# Shaping a minibinder to the helices and loop of a hemerythrin domain protein

A proline lies among methionines at the centre of this site on the target, a hemerythrin domain-containing protein from Pseudomonadota. The binder was a 91-residue miniprotein. Every structure and change in binding described here was computed, and none was checked by measurement.

Target sequence: MAKRGIGEFLGADHRRCDELFIELENAVQANDSARAQTLFSRFTVGMEHHFAMEEEVFFPAFEQATGMTQGPTMVMRVEHRQMRGLIGQAAQAMAQGKLEGVGRACATLMILMRQHNIKEEQMLYPMADQHLGGTVDGLVRSMQKHAAANMVRS

Starting binder sequence: MIEELREHLEKIVELLEEIVDAEDKEKMKEQYEEAERNPSSPAYQDLFFYFFFLIIKVKKKKKATPEQIKKLKKAFNKFHRAYIKEIEEEE

Predicted starting complex, target first:
Amino acid sequence: MAKRGIGEFLGADHRRCDELFIELENAVQANDSARAQTLFSRFTVGMEHHFAMEEEVFFPAFEQATGMTQGPTMVMRVEHRQMRGLIGQAAQAMAQGKLEGVGRACATLMILMRQHNIKEEQMLYPMADQHLGGTVDGLVRSMQKHAAANMVRS
Amino acid sequence: MIEELREHLEKIVELLEEIVDAEDKEKMKEQYEEAERNPSSPAYQDLFFYFFFLIIKVKKKKKATPEQIKKLKKAFNKFHRAYIKEIEEEE
């Protein structure tokens, strides 16, 4: 079985989250409130699952291995906080039935997500794959176990 | 403000130039000059990530003293705080 690195594993999860986001945007643009509500729930769960794998497994391991907490992962954690804020704004608008407000929050979120994911996929993840060496397989397995636990609880 | 980001990158360059070997020093200057030809927040963030790669390398080779690492950590933190301010001001 081919072993996946950090970049392949987490990059694939970015694609999963991107697909959920696109479906959500389409439902919002179509003014399909029931579908938007369902897709927003799936998107939120998918995003929190992705954040948890990074914040609870990958980022701590990277910070420990490098001995540095004021580097790229600190920037990524801040951007996760920003994205959670925008998701919260979308959630408030969704709860109020204000699909236009959901669309506005999603438009801002799309820009932040794209810029965030590019930095991770082009710089942080390759750096991790290069410098974490033999621990990469264990980290991917730990994130996979974390993912399975999240799926059961959701 | 991208100018504040630039100031903190200059400090990181000054500190790393005292530590990195001649090959890395030359590459670092080339990367810094490329970012200065088309300055932008994304370009400076790419440079920040590259400089972080260099600090990992010098730590692994034990080329930096604890004092030098402390100064680098402080400079990286200042860049990070400037980046947070930029994000918060662009709402």
């Amino acid at each position: 079985m081919a072993k996946r690195g950090i970049g392949e594993f987490l990059g694939a999860d970015h694609r999963r989250c991107d697909e959920l986001f696109i479906e959500l945007e389409n439902a919002v643009q179509a003014n399909d409130s029931a579908r938007a509500q369902t897709l927003f729930s799936r998107f939120t769960v998918g995003m929190e699952h992705h954040f948890a794998m990074e914040e609870e497994v990958f980022f701590p391991a990277f910070e420990q291995a490098t001995g540095m907490t004021q580097g790229p992962t600190m920037v990524m954690r801040v951007e996760h906080r920003q994205m959670r804020g925008l998701i919260g704004q979308a959630a408030q608008a969704m709860a109020q039935g204000k699909l236009e407000g959901v669309g506005r929050a999603c438009a801002t979120l799309m820009i932040l997500m794209r810029q965030h994911n590019i930095k991770e996929e082009q710089m942080l993840y390759p750096m991790a794959d290069q410098h974490l060496g033999g621990t990469v397989d264990g980290l991917v397995r730990s994130m996979q176990k974390h993912a399975a636990a999240n799926m059961v609880r959701s | 403000m991208i100018e504040e980001l630039r100031e903190h990158l200059e400090k990181i360059v000054e500190l790393l130039e005292e530590i990195v070997d001649a090959e890395d020093k030359e590459k670092m200057k080339e990367q810094y000059e490329e970012a200065e030809r088309n300055p932008s927040s994304p370009a400076y963030q790419d440079l920040f990530f590259y400089f972080f790669f260099l600090i990992i390398k010098v730590k692994k080779k034990k080329k930096a003293t604890p004092e030098q690492i402390k100064k680098l950590k402080k400079a990286f933190n200042k860049f990070h705080r400037a980046y947070i301010k930029e994000i918060e001001e662009e709402e």

The binder's third helix lay across the target's Pro72, Met76, Met123 and Met127. Its fourth ran from the target's loop at Gly67, Met68, Gln70 and Gly71 toward Gln82. Each design placed one binder mutation on the running best, initially the starting sequence.

## The fourth helix and the central patch

Ile87Asn replaced a fourth-helix side chain that rested against the target's Gln82. With this mutation, predicted binding came out weaker than for the running best. Asn87 found no lasting partner, and the binder's Tyr83 left the target's Val75. A nonpolar side chain probably supported this end of the interface better, and Ile87 stayed.

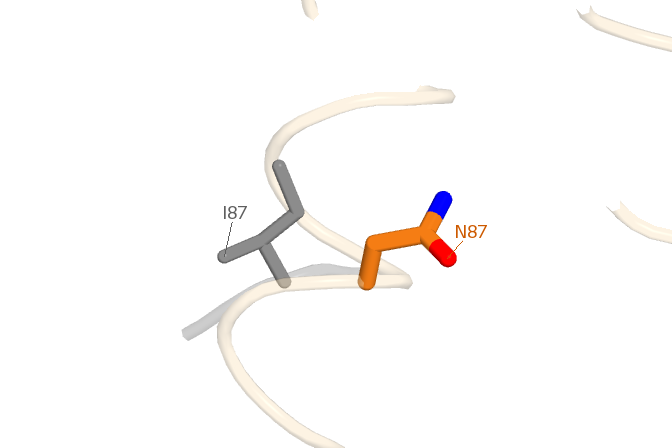
Ile87Asn, with no target residue near enough to draw; close-ups show the old side chain in gray, the new in orange and target residues in blue. Each close-up shows one of several predicted models, with close polar atoms joined by dashes; the description keeps to bonds found in a majority of the models.

Phe76Ala changed a fourth-helix ring that lay against the target's Gln70. Relative to the running best, predicted affinity was greatly lowered. No reliable pose emerged, so the new contacts were unknown. A methyl group plausibly left too much of the target's loop uncovered, and Phe76 was retained.

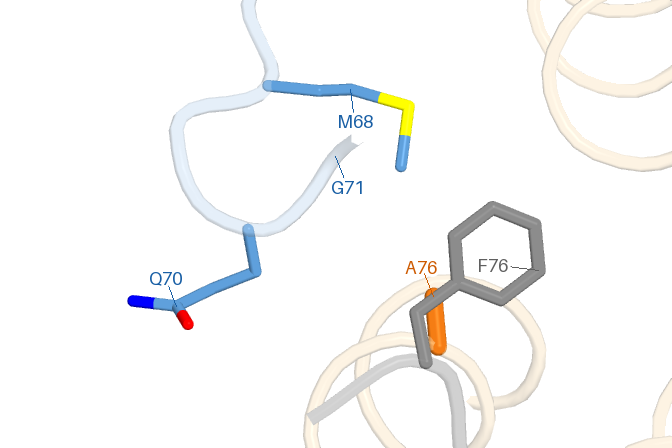
Phe76Ala beside the target's Met68, Gln70 and Gly71.

Phe49Gln altered the third-helix ring that touched the target's Pro72, Met76, Lys119 and Met123. Binding was expected to decrease sharply, and the mutation was dropped. The complex could not be placed with confidence, but an amide seemed a poor substitute for a ring on this largely nonpolar patch.

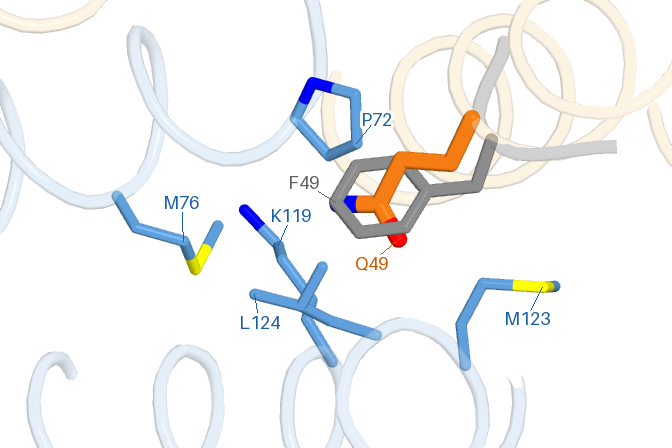
Phe49Gln among the target's Pro72, Met76, Lys119, Met123 and Leu124.

His80Thr exchanged a fourth-helix residue that sat against the target's Met74 and Val78. Predicted affinity went up by a large margin, and this design became the running best. Thr80 kept the Met74 contact and hydrogen-bonded to the backbone of the target's Gln70. Its compact shape probably fitted close to the loop while placing a hydroxyl within reach of the main chain.

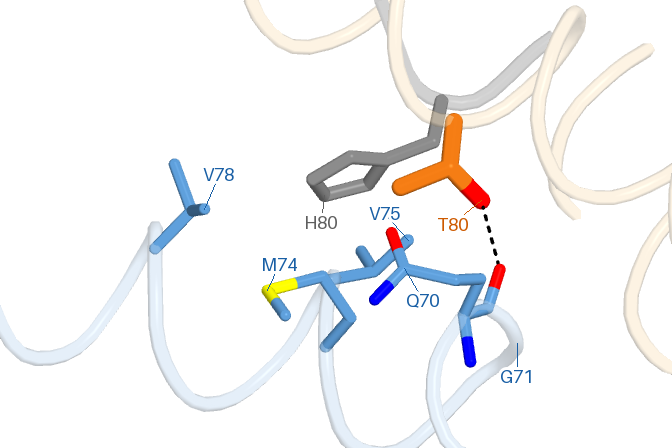
His80Thr with the target's Gln70, Gly71, Met74, Val75 and Val78.

## Along the third helix

Ile56Leu rearranged a side chain that contacted the target's Thr66 and His131. This form was predicted to grip the target more tightly, and it was carried forward alongside Thr80. Leu56 kept both contacts and added the target's Met127, although the binder's Phe53 lost His131. Branching farther from the backbone may have improved its reach, and leucine also tends to suit helices better.

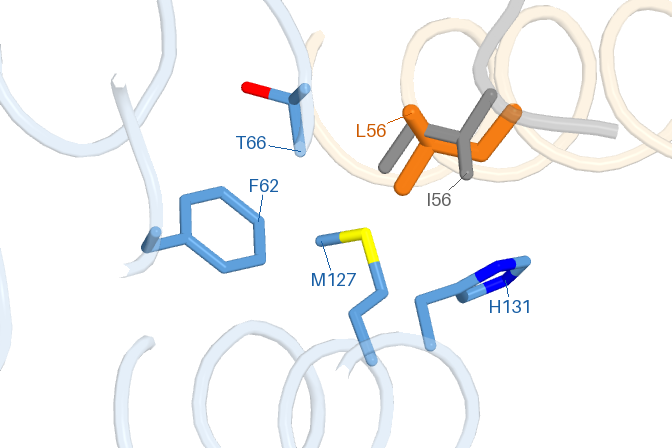
Ile56Leu near the target's Phe62, Thr66, Met127 and His131.

Asp46Ile replaced an acid that only grazed the target's Met123. Computed binding came out about equal to the running best. Ile46 did settle against Met123, but a nonpolar contact at this apparently peripheral position seemed worth little. Asp46 remained.

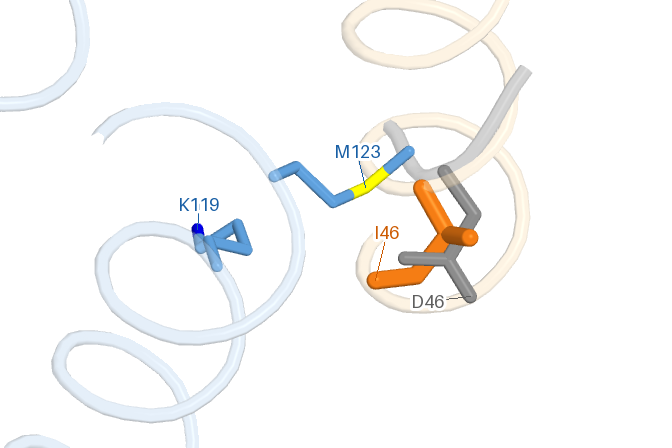
Asp46Ile beside the target's Lys119 and Met123.

Gln45Pro removed a side chain that hydrogen-bonded to the target's Lys119. Predicted affinity was neither raised nor lowered, and Gln45 stayed. Pro45 leaned on Lys119 instead, while other contacts came and went on both helices. The original bond was perhaps dispensable, or offset by those shifts.

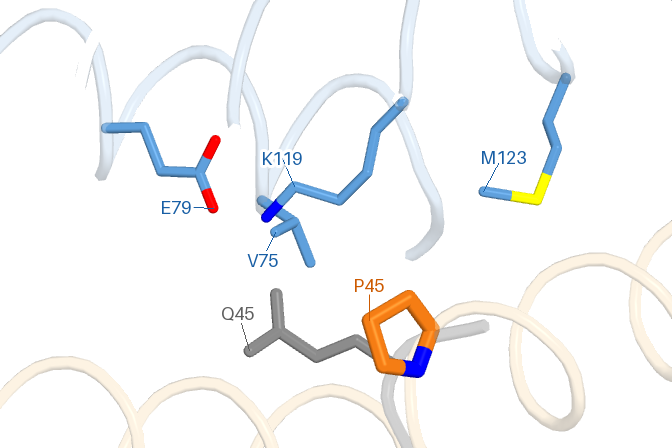
Gln45Pro with the target's Val75, Glu79, Lys119 and Met123.

Phe53His changed a ring that lay on the target's Met127. Binding was expected to stay level with the running best. His53 held the same contact, suggesting that a smaller, more polar ring could cover this methionine adequately. The mutation was not adopted.

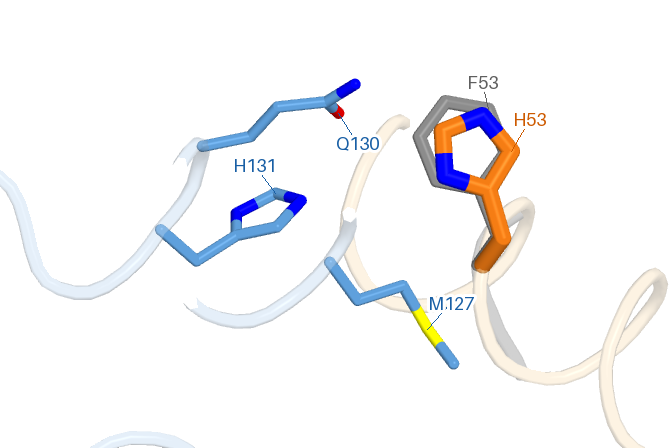
Phe53His near the target's Met127, Gln130 and His131.

## The loop and the rim

Thr80Asn replaced the threonine that bonded to the backbone of the target's Gln70 and nestled against Gln70 and Met74. Predicted affinity went down, so Thr80 was kept. Asn80 preserved the hydrogen bond and the Met74 contact but no longer packed against Gln70, and the binder's Phe76 came away from the target's Met68. Threonine's advantage therefore seemed to involve its close fit as well as the bond.

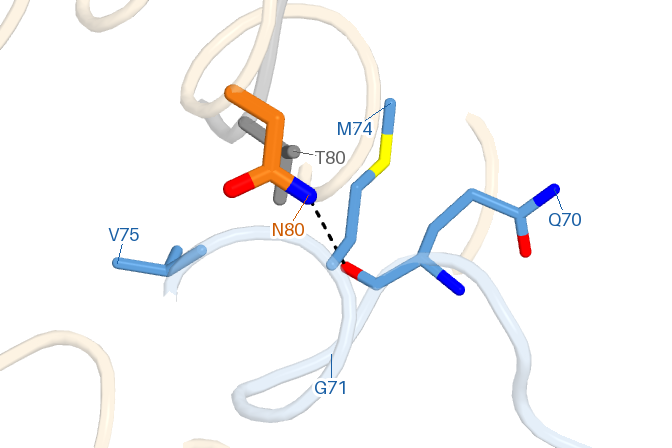
Thr80Asn with the target's Gln70, Gly71, Met74 and Val75.

Lys60Leu altered a third-helix residue with no persistent target contact. This form was predicted to hold the target less tightly, and Lys60 stayed. Leu60 reached the target's His131, so the contacts did not explain the decline. A charged side chain may simply have suited this edge better.

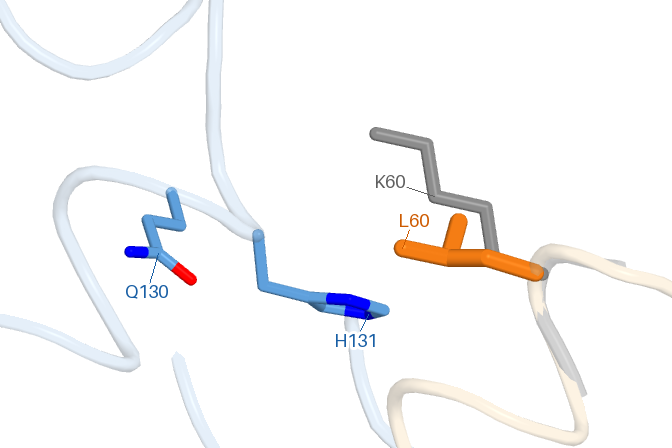
Lys60Leu beside the target's Gln130 and His131.

## Around the target's Pro72 and Val75

Phe49Ile put a branched aliphatic group in place of the ring touching the target's Pro72, Met76, Lys119 and Met123. Predicted binding came out far weaker than for the running best. Ile49 kept the other contacts but fell short of Met76, and the binder's Tyr83 lost hold of the target's Glu79. Nonpolar character alone appeared insufficient without the ring's reach and breadth, and the mutation was discarded.

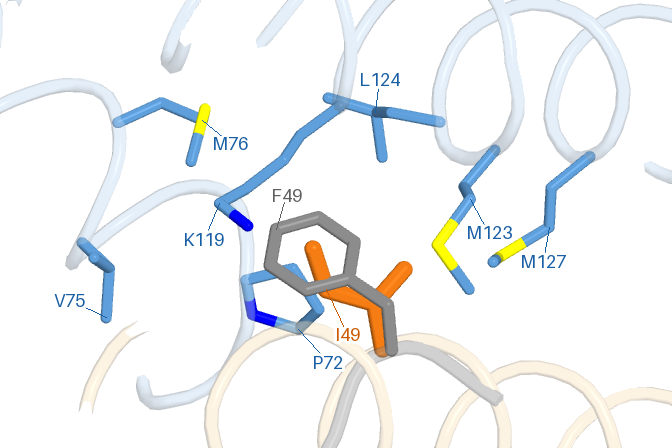
Phe49Ile among the target's Pro72, Val75, Met76, Lys119, Met123, Leu124 and Met127.

Phe49Glu placed an acid at the same position, where the ring had spanned the target's patch from Pro72 to Met123. Modelled affinity was greatly lowered, and Phe49 again stayed. Glu49 touched only Pro72 and Met123 and formed no salt bridge with the target's Lys119. Burying a charge was probably costly, though the glutamine and isoleucine results pointed to the missing ring as the shared cause.

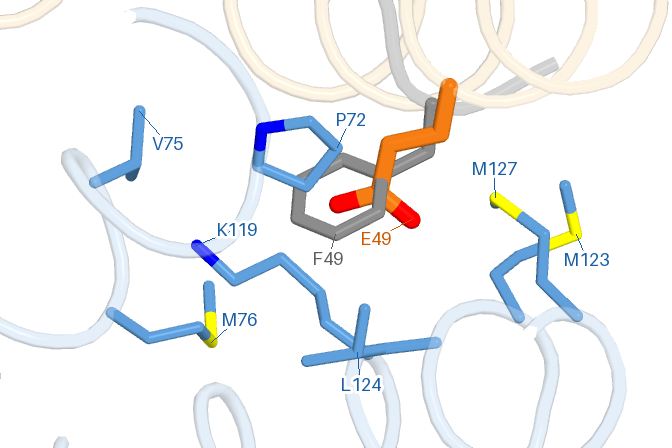
Phe49Glu among the target's Pro72, Val75, Met76, Lys119, Met123, Leu124 and Met127.

Phe48Ile changed the neighbouring ring, which covered the target's Gly71, Pro72 and Val75. Binding was expected to hold level, and the running best was unchanged. Ile48 kept Gly71 and Val75 but lost Pro72, while the binder's Gln45 gained a hydrogen bond to the target's Glu79. An aromatic group seemed unnecessary here.

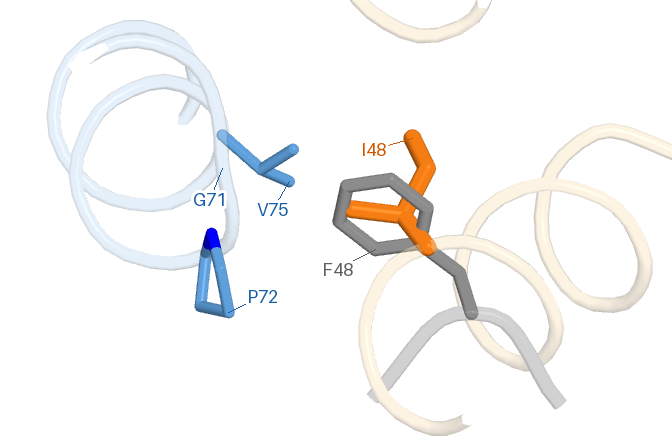
Phe48Ile against the target's Gly71, Pro72 and Val75.

Tyr83Trp enlarged a fourth-helix residue that touched the target's Val75 and Glu79 and hydrogen-bonded to the latter. Predicted affinity stayed about the same. Trp83 kept Val75 and traded Glu79 for the target's Lys119, which lost its bond to the binder's Gln45. Gains and losses may have cancelled, and Tyr83 remained.

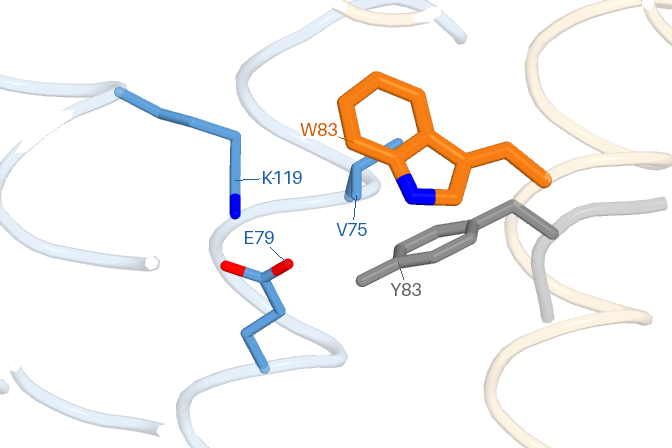
Tyr83Trp with the target's Val75, Glu79 and Lys119.

Phe48Leu again replaced the ring over the target's Gly71, Pro72 and Val75. This form was predicted to bind more tightly and became the running best. Leu48 retained all those contacts, including the one with Pro72 that isoleucine had missed, and the binder's Phe49 additionally reached the target's Leu124. Leucine probably covered the same surface with less bulk, letting its neighbour settle more closely.

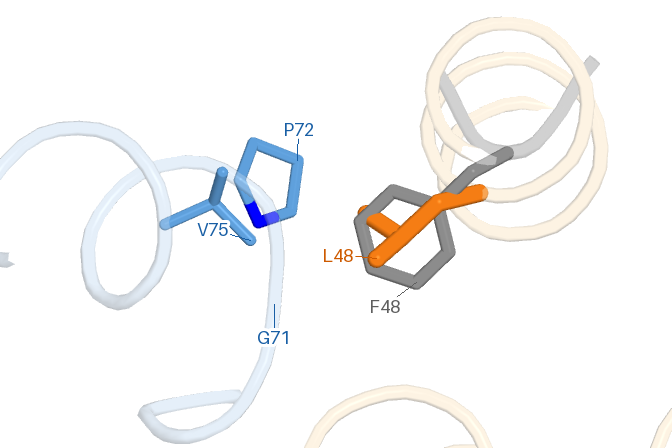
Phe48Leu against the target's Gly71, Pro72 and Val75.

## Beside the target's Thr66

Lys59Arg exchanged a third-helix residue that hydrogen-bonded to the backbone of the target's Thr66. Computed binding came out about equal to the running best. Arg59 made the same bond, so either long, basic donor appeared to serve. Lys59 was retained.

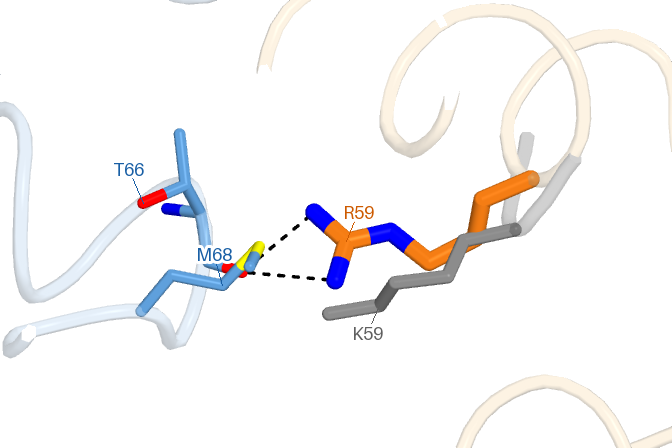
Lys59Arg near the target's Thr66 and Met68.

## The assembled interface

The best design overall was Phe48Leu/Ile56Leu/His80Thr. It was predicted to bind far more strongly than the starting binder, with a confidently modelled interface.

Final binder sequence: MIEELREHLEKIVELLEEIVDAEDKEKMKEQYEEAERNPSSPAYQDLLFYFFFLILKVKKKKKATPEQIKKLKKAFNKFTRAYIKEIEEEE

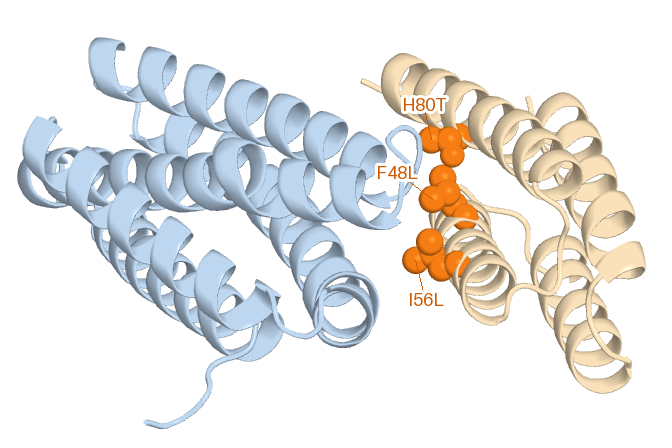
The whole final complex, with the target in pale blue, the binder in pale orange and side chains that differ from the start as orange spheres.

## What the target wants from a binder

The predictions favored a nonpolar core built on the binder's Phe49, which finally touched the target's Pro72, Met76, Lys119, Met123, Leu124 and Met127. They preferred leucine at binder position 48, over the target's Gly71, Pro72 and Val75, and at 56, beside its Thr66. The binder's Phe52 also covered the target's Phe62, Met68, Pro72 and Met127, but its importance went untested.

Along the target's loop, the predictions favored the bulk of the binder's Phe76 and a threonine at 80, combining close packing with a hydrogen bond to the backbone of the target's Gln70. Farther along that helix, they preferred isoleucine to asparagine at 87. Binder positions 45, 46, 53, 59 and 83 each tolerated the substitution tried, without predicted gain.

The computed results argued most strongly against giving up the ring at binder position 49 or cutting 76 back to alanine. They also discouraged histidine or asparagine at 80 and leucine at 60. Added nonpolar contact at the rim brought no predicted benefit, whereas well-fitted side chains near the target's Pro72, Thr66 and loop did.